The target was a single-stranded DNA-binding protein from the 16SrIII phytoplasma group, and the binder was a 118-residue nanobody.

Target sequence: MINKVILVGRITKDPELYFINGNIPLVRFILAVNRNFINNEGDKEADFIRCVVWNKIAENLFKYVVKGSLIGVEGRIKVNVIDKDKEEKKFITEVQCQSIQYLDFKKEK

Starting nanobody: EVQLQESGGGLVQAGGSLRLSCAASGSTSNINVMGWYRQAPGKQREVVAVIYKDGYARYVDSVKGRFTISRDNAKNTVYLQMNSLKPEDTAVYYCNVVINIRNGIEEWGKGTLVTVSS

Predicted complex (target, then binder):
């Protein structure tokens, strides 16, 4: 079934690289995606989208991207269910990134 | 074309220090990001630290506080000061430079072996 997300936005913090089970690289990050309209106060609002990336793409993201970098994301929605107490289920929605496009070169001087 | 030459590897006892150097030559005016990677036996190559033209550096968690990356833009040279070395730091260390992020154009050194004995 169709599950596709395409986003362009700015990363909100420097990416941190983790290794799951000692071998599998992972970056989790928040992408700020501007909305196409201005609110009643004249400000442009953003959506803050939780993203995850694995393996070589995660290592490349760590290497190429810093806080404020503009990137393009192609991926799919993944919803994780956390049922710690059976009284409260928590749904965590993430974009599982499949490819990243690097859209600025802000580290050149 | 950019050519990379690493130096400074060797055998050291745990708790010791080493300083790696990598000099870039050739068409170096467009080098953006310089970094160090390592490949331990039976593992895939992983990033250790990167440094940008303005001197901003980033590290993987396993080396924070122990390793320091620096660069000399005039000499097109990147350094890795490795302190408090542990046996798990044993690996071949590779220099890397990024010339074009958008196209993924980068160059790799041949590597220098670091062995940390317990």
């Amino acid at each position: 079934m169709i599950n596709k997300v395409i986003l362009v936005g700015r990363i909100t913090k420097d990416p941190e690289l983790y290794f799951i089970n000692g071998n599998i690289p992972l970056v989790r990050f928040i992408l700020a995606v501007n909305r196409n309209f201005i609110n009643n106060e004249g400000d442009k609002e953003a959506d803050f989208i939780r993203c995850v990336v694995w393996n070589k793409i995660a290592e490349n993201l760590f290497k190429y991207v810093v806080k404020g970098s503009l990137i393009g994301v192609e991926g799919r929605i993944k919803v994780n269910v956390i049922d710690k107490d059976k009284e409260e289920k928590k749904f965590i929605t993430e974009v599982q990134c499949q490819s990243i496009q690097y859209l600025d070169f802000k580290k050149e001087k | 074309e950019v050519q990379l030459q690493e130096s400074g590897g060797g055998l050291v006892q745990a708790g010791g220090s080493l300083r790696l150097s990598c000099a870039a030559s050739g068409s170096t005016s467009n080098i953006n990001v310089m970094g160090w990677y390592r490949q331990a036996p039976g593992k895939q190559r992983e990033v250790v630290a990167v440094i940008y033209k303005d001197g901003y550096a980033r590290y993987v968690d396993s080396v924070k506080g122990r390793f320091t990356i620096s660069r000399d833009n005039a000499k097109n040279t990147v350094y890795l000061q490795m302190n408090s070395l542990k046996p798990e730091d044993t690996a071949v260390y590779y220099c890397n430079v990024v010339i074009n992020i958008r196209n993924g154009i980068e160059e790799w050194g041949k590597g220098t072996l670091v062995t940390v004995s317990s």

The site considered here comprised a target helix around Glu59 to Tyr64 and its neighbouring strands and loops. Numbering is sequential along each chain, without an antibody scheme, and all substitutions were in the binder. Every structure and effect on binding below was computed, not measured. Each design was built on and compared with the baseline, the best design so far.

## Design 1

Where p.Asp54Arg was made in CDR2, predicted affinity slipped. The charge was reversed, but neither the starting nanobody nor this variant could be placed reliably on the target, so contacts offered no explanation.

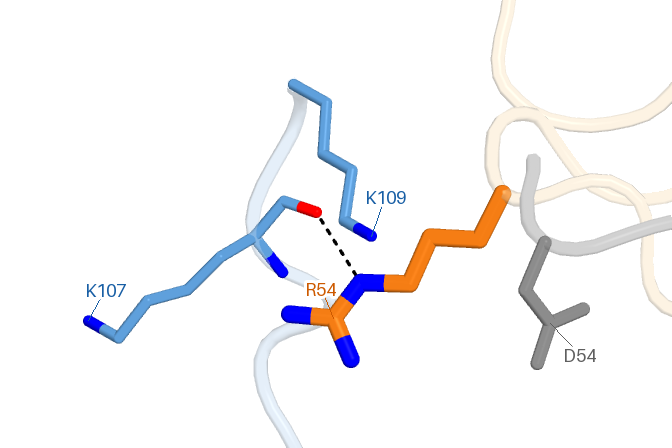
Binder p.Asp54Arg with target Lys107 and Lys109, showing the old side chain in gray, the new in orange and target residues in blue. In every panel, a dashed line is a polar contact in that particular model; the text goes by what most predictions agree on, which may be fewer bonds.

## Design 2

The binder carrying p.Tyr59Asn underperformed the baseline in predicted binding. A CDR2 aromatic ring became a small amide, again with no dependable complex to interpret.

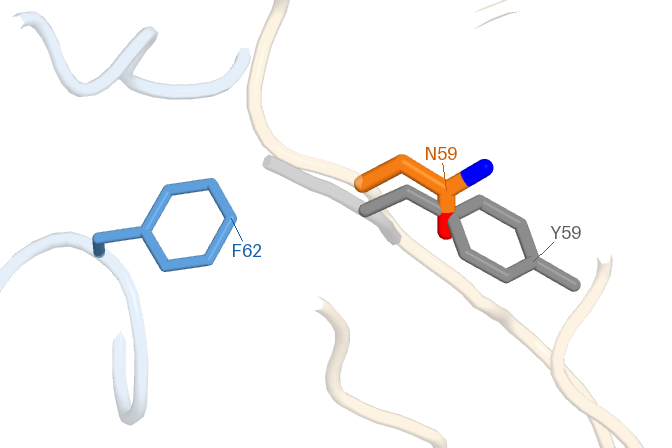
Binder p.Tyr59Asn with target Phe62.

## Design 3

The binder was changed by p.Tyr56Phe, and modelled binding was impaired. This removed only a hydroxyl from CDR2, whose role stayed unknown because the binder's placement was still uncertain.

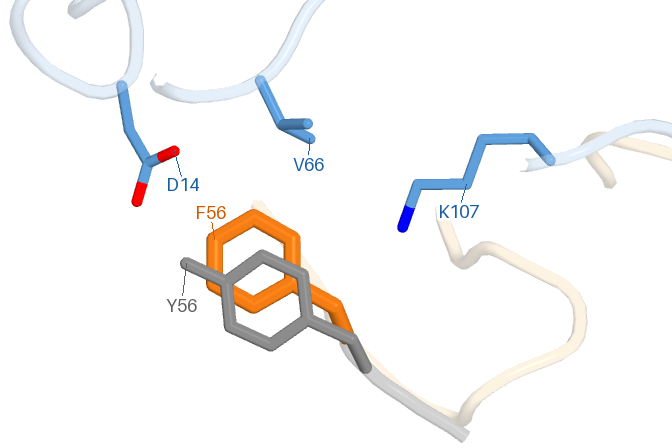
Binder p.Tyr56Phe with target Asp14, Val66 and Lys107.

## Design 4

In the p.Asn32Leu, p.Tyr56Ser and p.Gly104Gln variant, predicted recognition of the target was greatly improved. A well-defined complex appeared. In CDR1, Leu32 rested against target Phe105, a natural hydrophobic pairing, while Ser56 hydrogen-bonded to target Lys107. In CDR3, Gln104 supplied a side chain that hydrogen-bonded to target Asn60 and lay against target Tyr64 and Tyr102. No substitution could be credited alone, and all three entered the baseline.

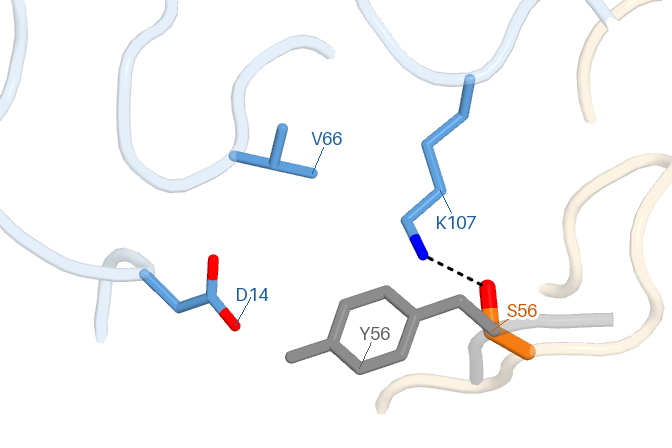
Binder p.Tyr56Ser with target Asp14, Val66 and Lys107.

## Design 5

Where p.Asp54Gly, p.Ser56His and p.Tyr59Asn were made in CDR2, predicted affinity fell sharply. Gly54 gave up the salt bridge to target Lys107, position 56 switched its hydrogen bond from that lysine to target Asp14, and position 59 still only grazed target Phe62. Despite gains elsewhere, binder Val33 left target Phe105, and framework Val47 lost its backbone hydrogen bond and packing with target Glu59. This suggested a less favorable seating, and the baseline stayed.

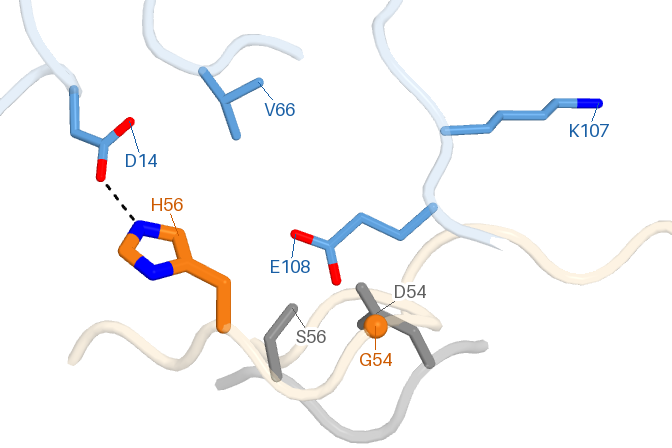
Binder p.Ser56His and p.Asp54Gly with target Asp14, Val66, Lys107 and Glu108.

## Design 6

Carrying p.Tyr52Leu, p.Asp54Pro and p.Gln104His, the binder fell far short of the baseline in predicted binding. Tyr52 in CDR2 had hydrogen-bonded to the target's Lys63 backbone and leaned on its Phe105 and Lys107. Leucine, with no side-chain donor, made only glancing contacts. Pro54 had no stable partner, and His104 merely brushed target Asn60 and Tyr64. Binder Val33 and Val47 suffered the same losses as in design 5, and the set was dropped.

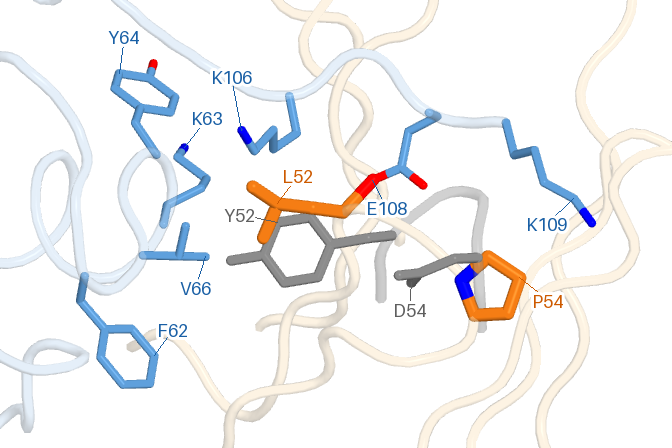
Binder p.Tyr52Leu and p.Asp54Pro with target residues including Lys63, Tyr64, Val66 and Glu108.

## Design 7

The binder was changed by p.Leu32Gly, p.Val33His and p.Tyr52Met, and a large predicted impairment followed. All three original residues had touched target Phe105, and methionine could not reproduce tyrosine's hydroxyl bond. The variant had no reliable placement, so the cause remained open and the baseline was retained.

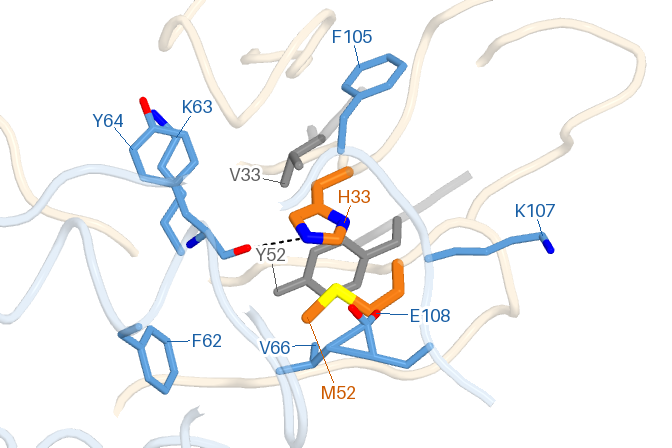
Binder p.Tyr52Met and p.Val33His with target residues including Lys63, Phe105 and Lys107.

## Design 8

In the p.Leu32Lys, p.Tyr52Arg and p.Gln104Pro variant, predicted recognition was poorer than in the baseline. Arg52 hydrogen-bonded to the target backbone at Lys63 and Tyr64 and met target Val66. However, Lys32 lost the packing against target Phe105, and Pro104 kept only target Tyr64 as a partner. The bond from binder Val47 to target Glu59 also disappeared, as did Val33's packing and Asp54's salt bridge on the binder side. These effects could not be separated here, and the combination was not kept.

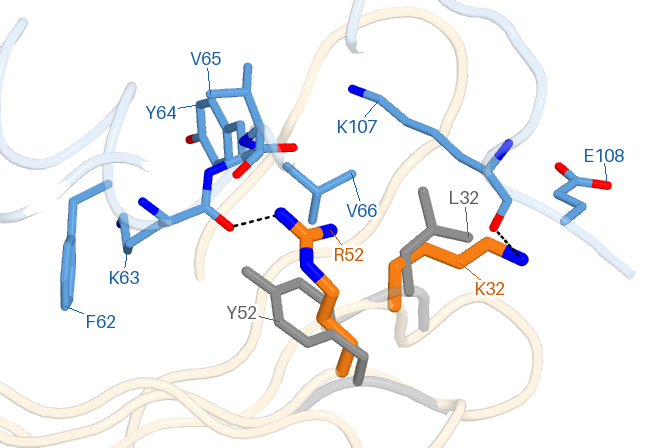
Binder p.Tyr52Arg and p.Leu32Lys with target residues including Lys63, Tyr64, Val66 and Lys107.

## Design 9

Where p.Val50Leu, p.Lys53Leu and p.Asp54Glu were made, predicted affinity dropped steeply. These CDR2 positions had contacted target Lys63, Lys109 and Lys107, respectively. A larger residue at 50 might have crowded the helix, but without a trustworthy complex this was conjecture. The baseline stood.

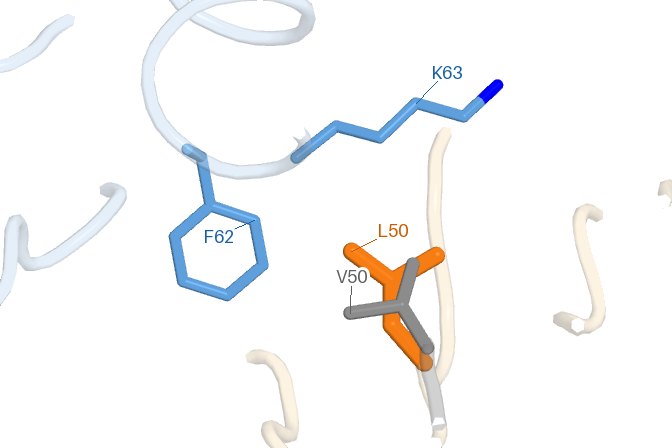
Binder p.Val50Leu with target Phe62 and Lys63.

## Design 10

The binder carrying p.Tyr52Trp, p.Lys53Glu and p.Arg58Asn greatly underperformed the baseline in modelled binding. Arg58 in CDR2 had formed a salt bridge with target Asp14, packed against target Pro15 and Phe62, and hydrogen-bonded to the target backbone at Phe62 and Val65. Asparagine lacked that reach and charge, a plausible cost, although the variant could not be placed reliably and the other substitutions may have contributed. None was kept.

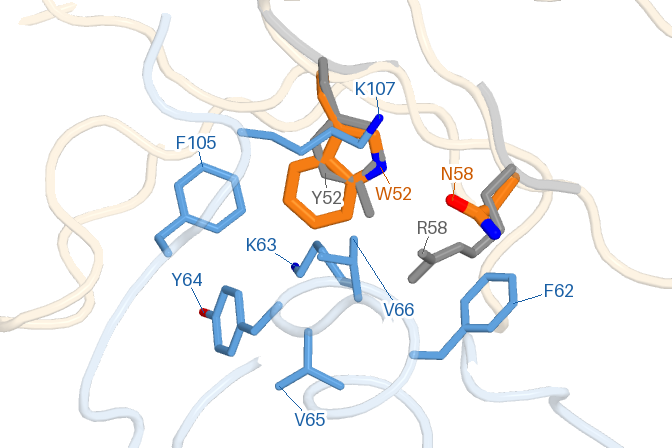
Binder p.Arg58Asn and p.Tyr52Trp, laid onto the earlier design's pose, with target residues including Phe62, Lys63 and Val65.

## Design 11

The binder was changed by p.Tyr52Arg alone, and predicted binding was enhanced. Where tyrosine had bonded to the target backbone at Lys63, arginine's guanidinium group reached both Lys63 and Tyr64. The new residue also lay against target Val66 and formed a salt bridge with target Glu108. Binder Arg102 took over target Phe105 from Leu32 and Val33, and binder Asp54 lost its salt bridge, so those older contacts appeared dispensable.

This became the baseline. It also implied that design 8 had suffered from Lys32, Pro104 or their combination with the arginine.

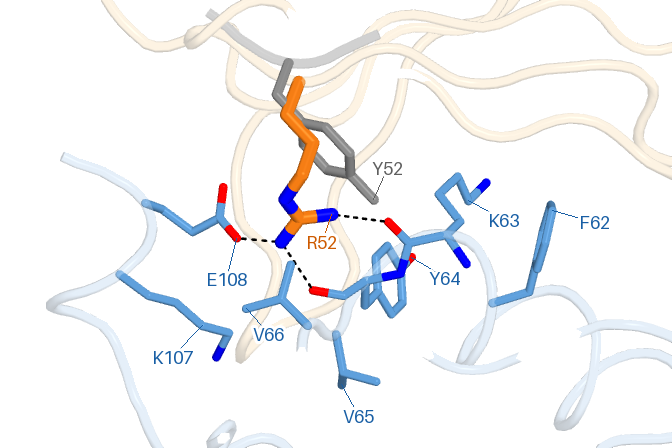
Binder p.Tyr52Arg with target residues including Lys63, Tyr64, Val66 and Glu108.

## Design 12

In the p.Asn96Trp, p.Gln104Phe and p.Glu106Gln variant, predicted recognition was far poorer. In the baseline's CDR3, Asn96 had hydrogen-bonded to target Lys63, Glu106 had paired with that lysine's charge and bonded to target Tyr64, and Gln104 had lain against target Tyr64 and Tyr102. Adding bulky rings and removing the negative charge probably disrupted this polar arrangement, though no credible complex emerged to show it. The set was discarded.

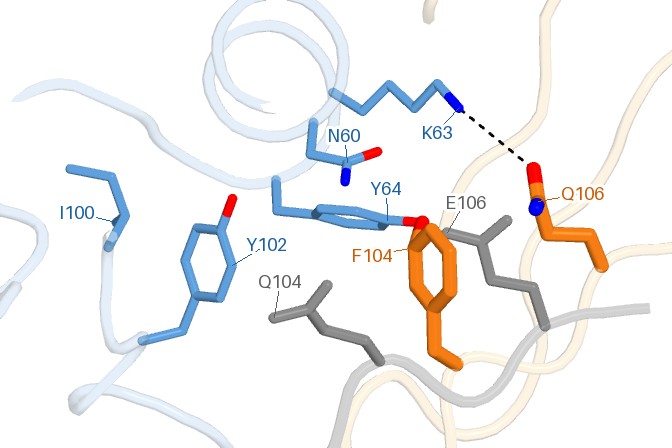
Binder p.Gln104Phe and p.Glu106Gln with target Asn60, Lys63, Tyr64, Ile100 and Tyr102.

## Design 13

Where p.Val33Ile was made in CDR1, predicted affinity climbed. Valine had scarcely reached target Lys63, whereas isoleucine packed against both it and target Tyr64. One extra carbon apparently filled space beside the lysine's aliphatic stem and the aromatic ring. Ile33 joined the baseline.

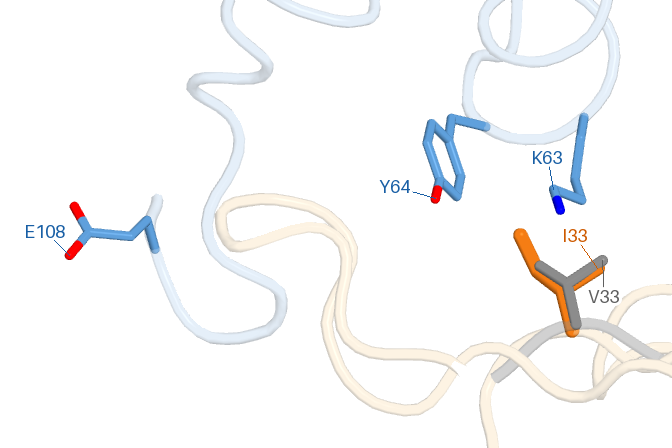
Binder p.Val33Ile with target Lys63, Tyr64 and Glu108.

## Design 14

Carrying p.Arg58Ala, the binder underperformed the baseline in predicted binding. Alanine retained only packing with target Phe62, giving up the salt bridge and backbone bonds. Binder Arg52 also lost its bond to target Tyr64, and a new contact between binder Val60 and target Phe62 evidently did not compensate. This single substitution supported an anchoring role for Arg58, which stayed.

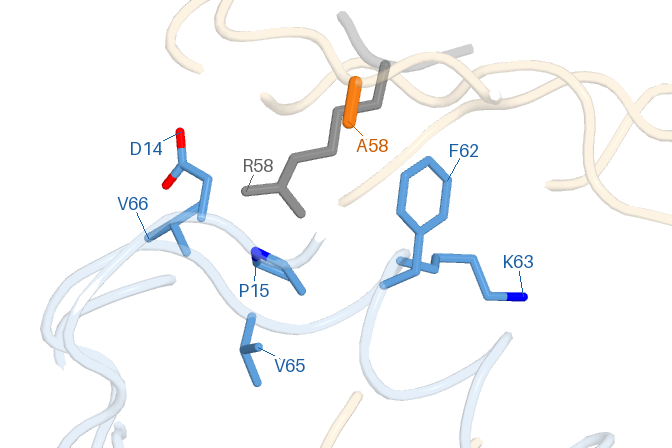
Binder p.Arg58Ala with target residues including Asp14, Pro15, Phe62 and Val65.

## Design 15

The binder was changed by p.Arg52Trp, and computed binding was impaired. Tryptophan still met target Val66 but made neither backbone hydrogen bond, and binder Arg58 lost its packing against target Asp14. Bulk alone seemed a poor replacement for well-placed donors, so Arg52 remained.

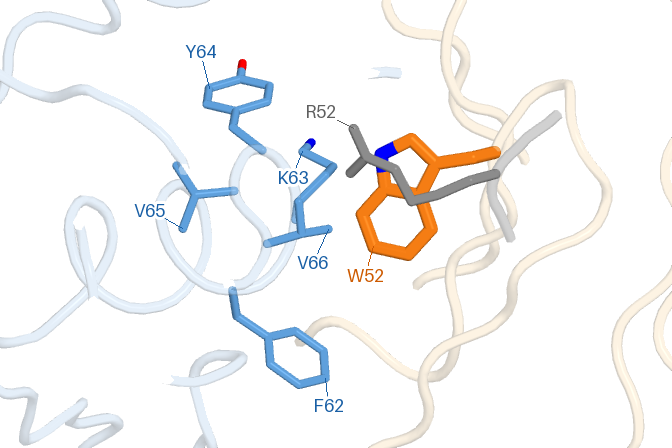
Binder p.Arg52Trp with target Phe62 through Val66.

## Design 16

In the p.Tyr59Arg variant, predicted recognition was about equal to the baseline's. Both residues only skimmed target Phe62, consistent with a peripheral position, although that did not explain asparagine's cost in design 2. Tyr59 was retained.

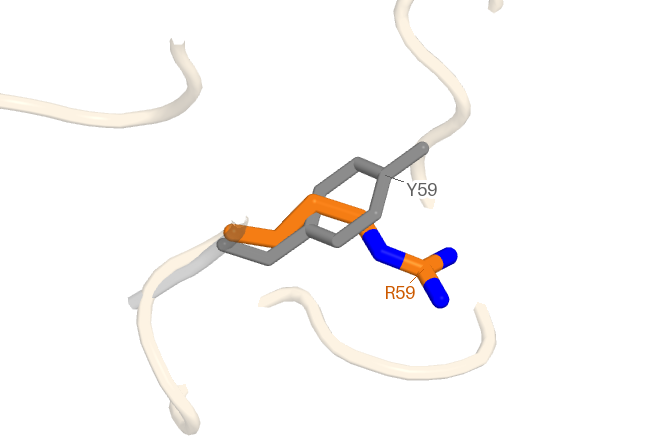
Binder p.Tyr59Arg, with no target residue close enough to draw.

## What the predictions favored

The best binder was design 13, carrying p.Asn32Leu, p.Val33Ile, p.Tyr52Arg, p.Tyr56Ser and p.Gly104Gln. Its interface was modelled with confidence, and its predicted binding far exceeded the starting nanobody's.

Final sequence: EVQLQESGGGLVQAGGSLRLSCAASGSTSNILIMGWYRQAPGKQREVVAVIRKDGSARYVDSVKGRFTISRDNAKNTVYLQMNSLKPEDTAVYYCNVVINIRNQIEEWGKGTLVTVSS

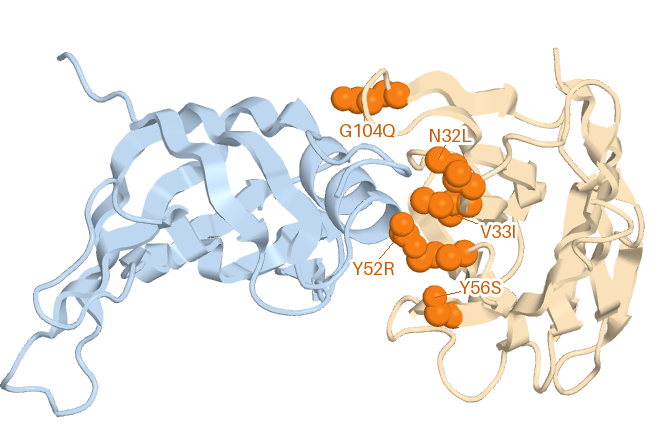
The whole final complex, with the target pale blue, the binder pale orange and side chains differing from the start as orange spheres.

The predictions favored a binder that surrounded target Lys63 and Tyr64 with both hydrophobic and polar partners. Binder Ile33, Val50, Val98 and Ile101 supplied aliphatic packing, while Tyr37, Asn96 and the acidic Glu106 bonded to the lysine. Binder Gln104 and Arg102 extended coverage over target Tyr102 and Phe105, and framework Val47 and Val60 met target Glu59 and Phe19.

Single substitutions gave the firmest lessons, favoring isoleucine at binder position 33 and arginines at 52 and 58, whose long side chains donated hydrogen bonds to the target backbone near the helix end. The predictions disfavored shortening Arg58 or exchanging Arg52 for an aromatic residue. More tentatively, because the substitutions came in groups, they disfavored adding bulk or removing negative charge around target Lys63, replacing binder Gln104, and any reseating that broke the backbone bond from binder Val47 to target Glu59.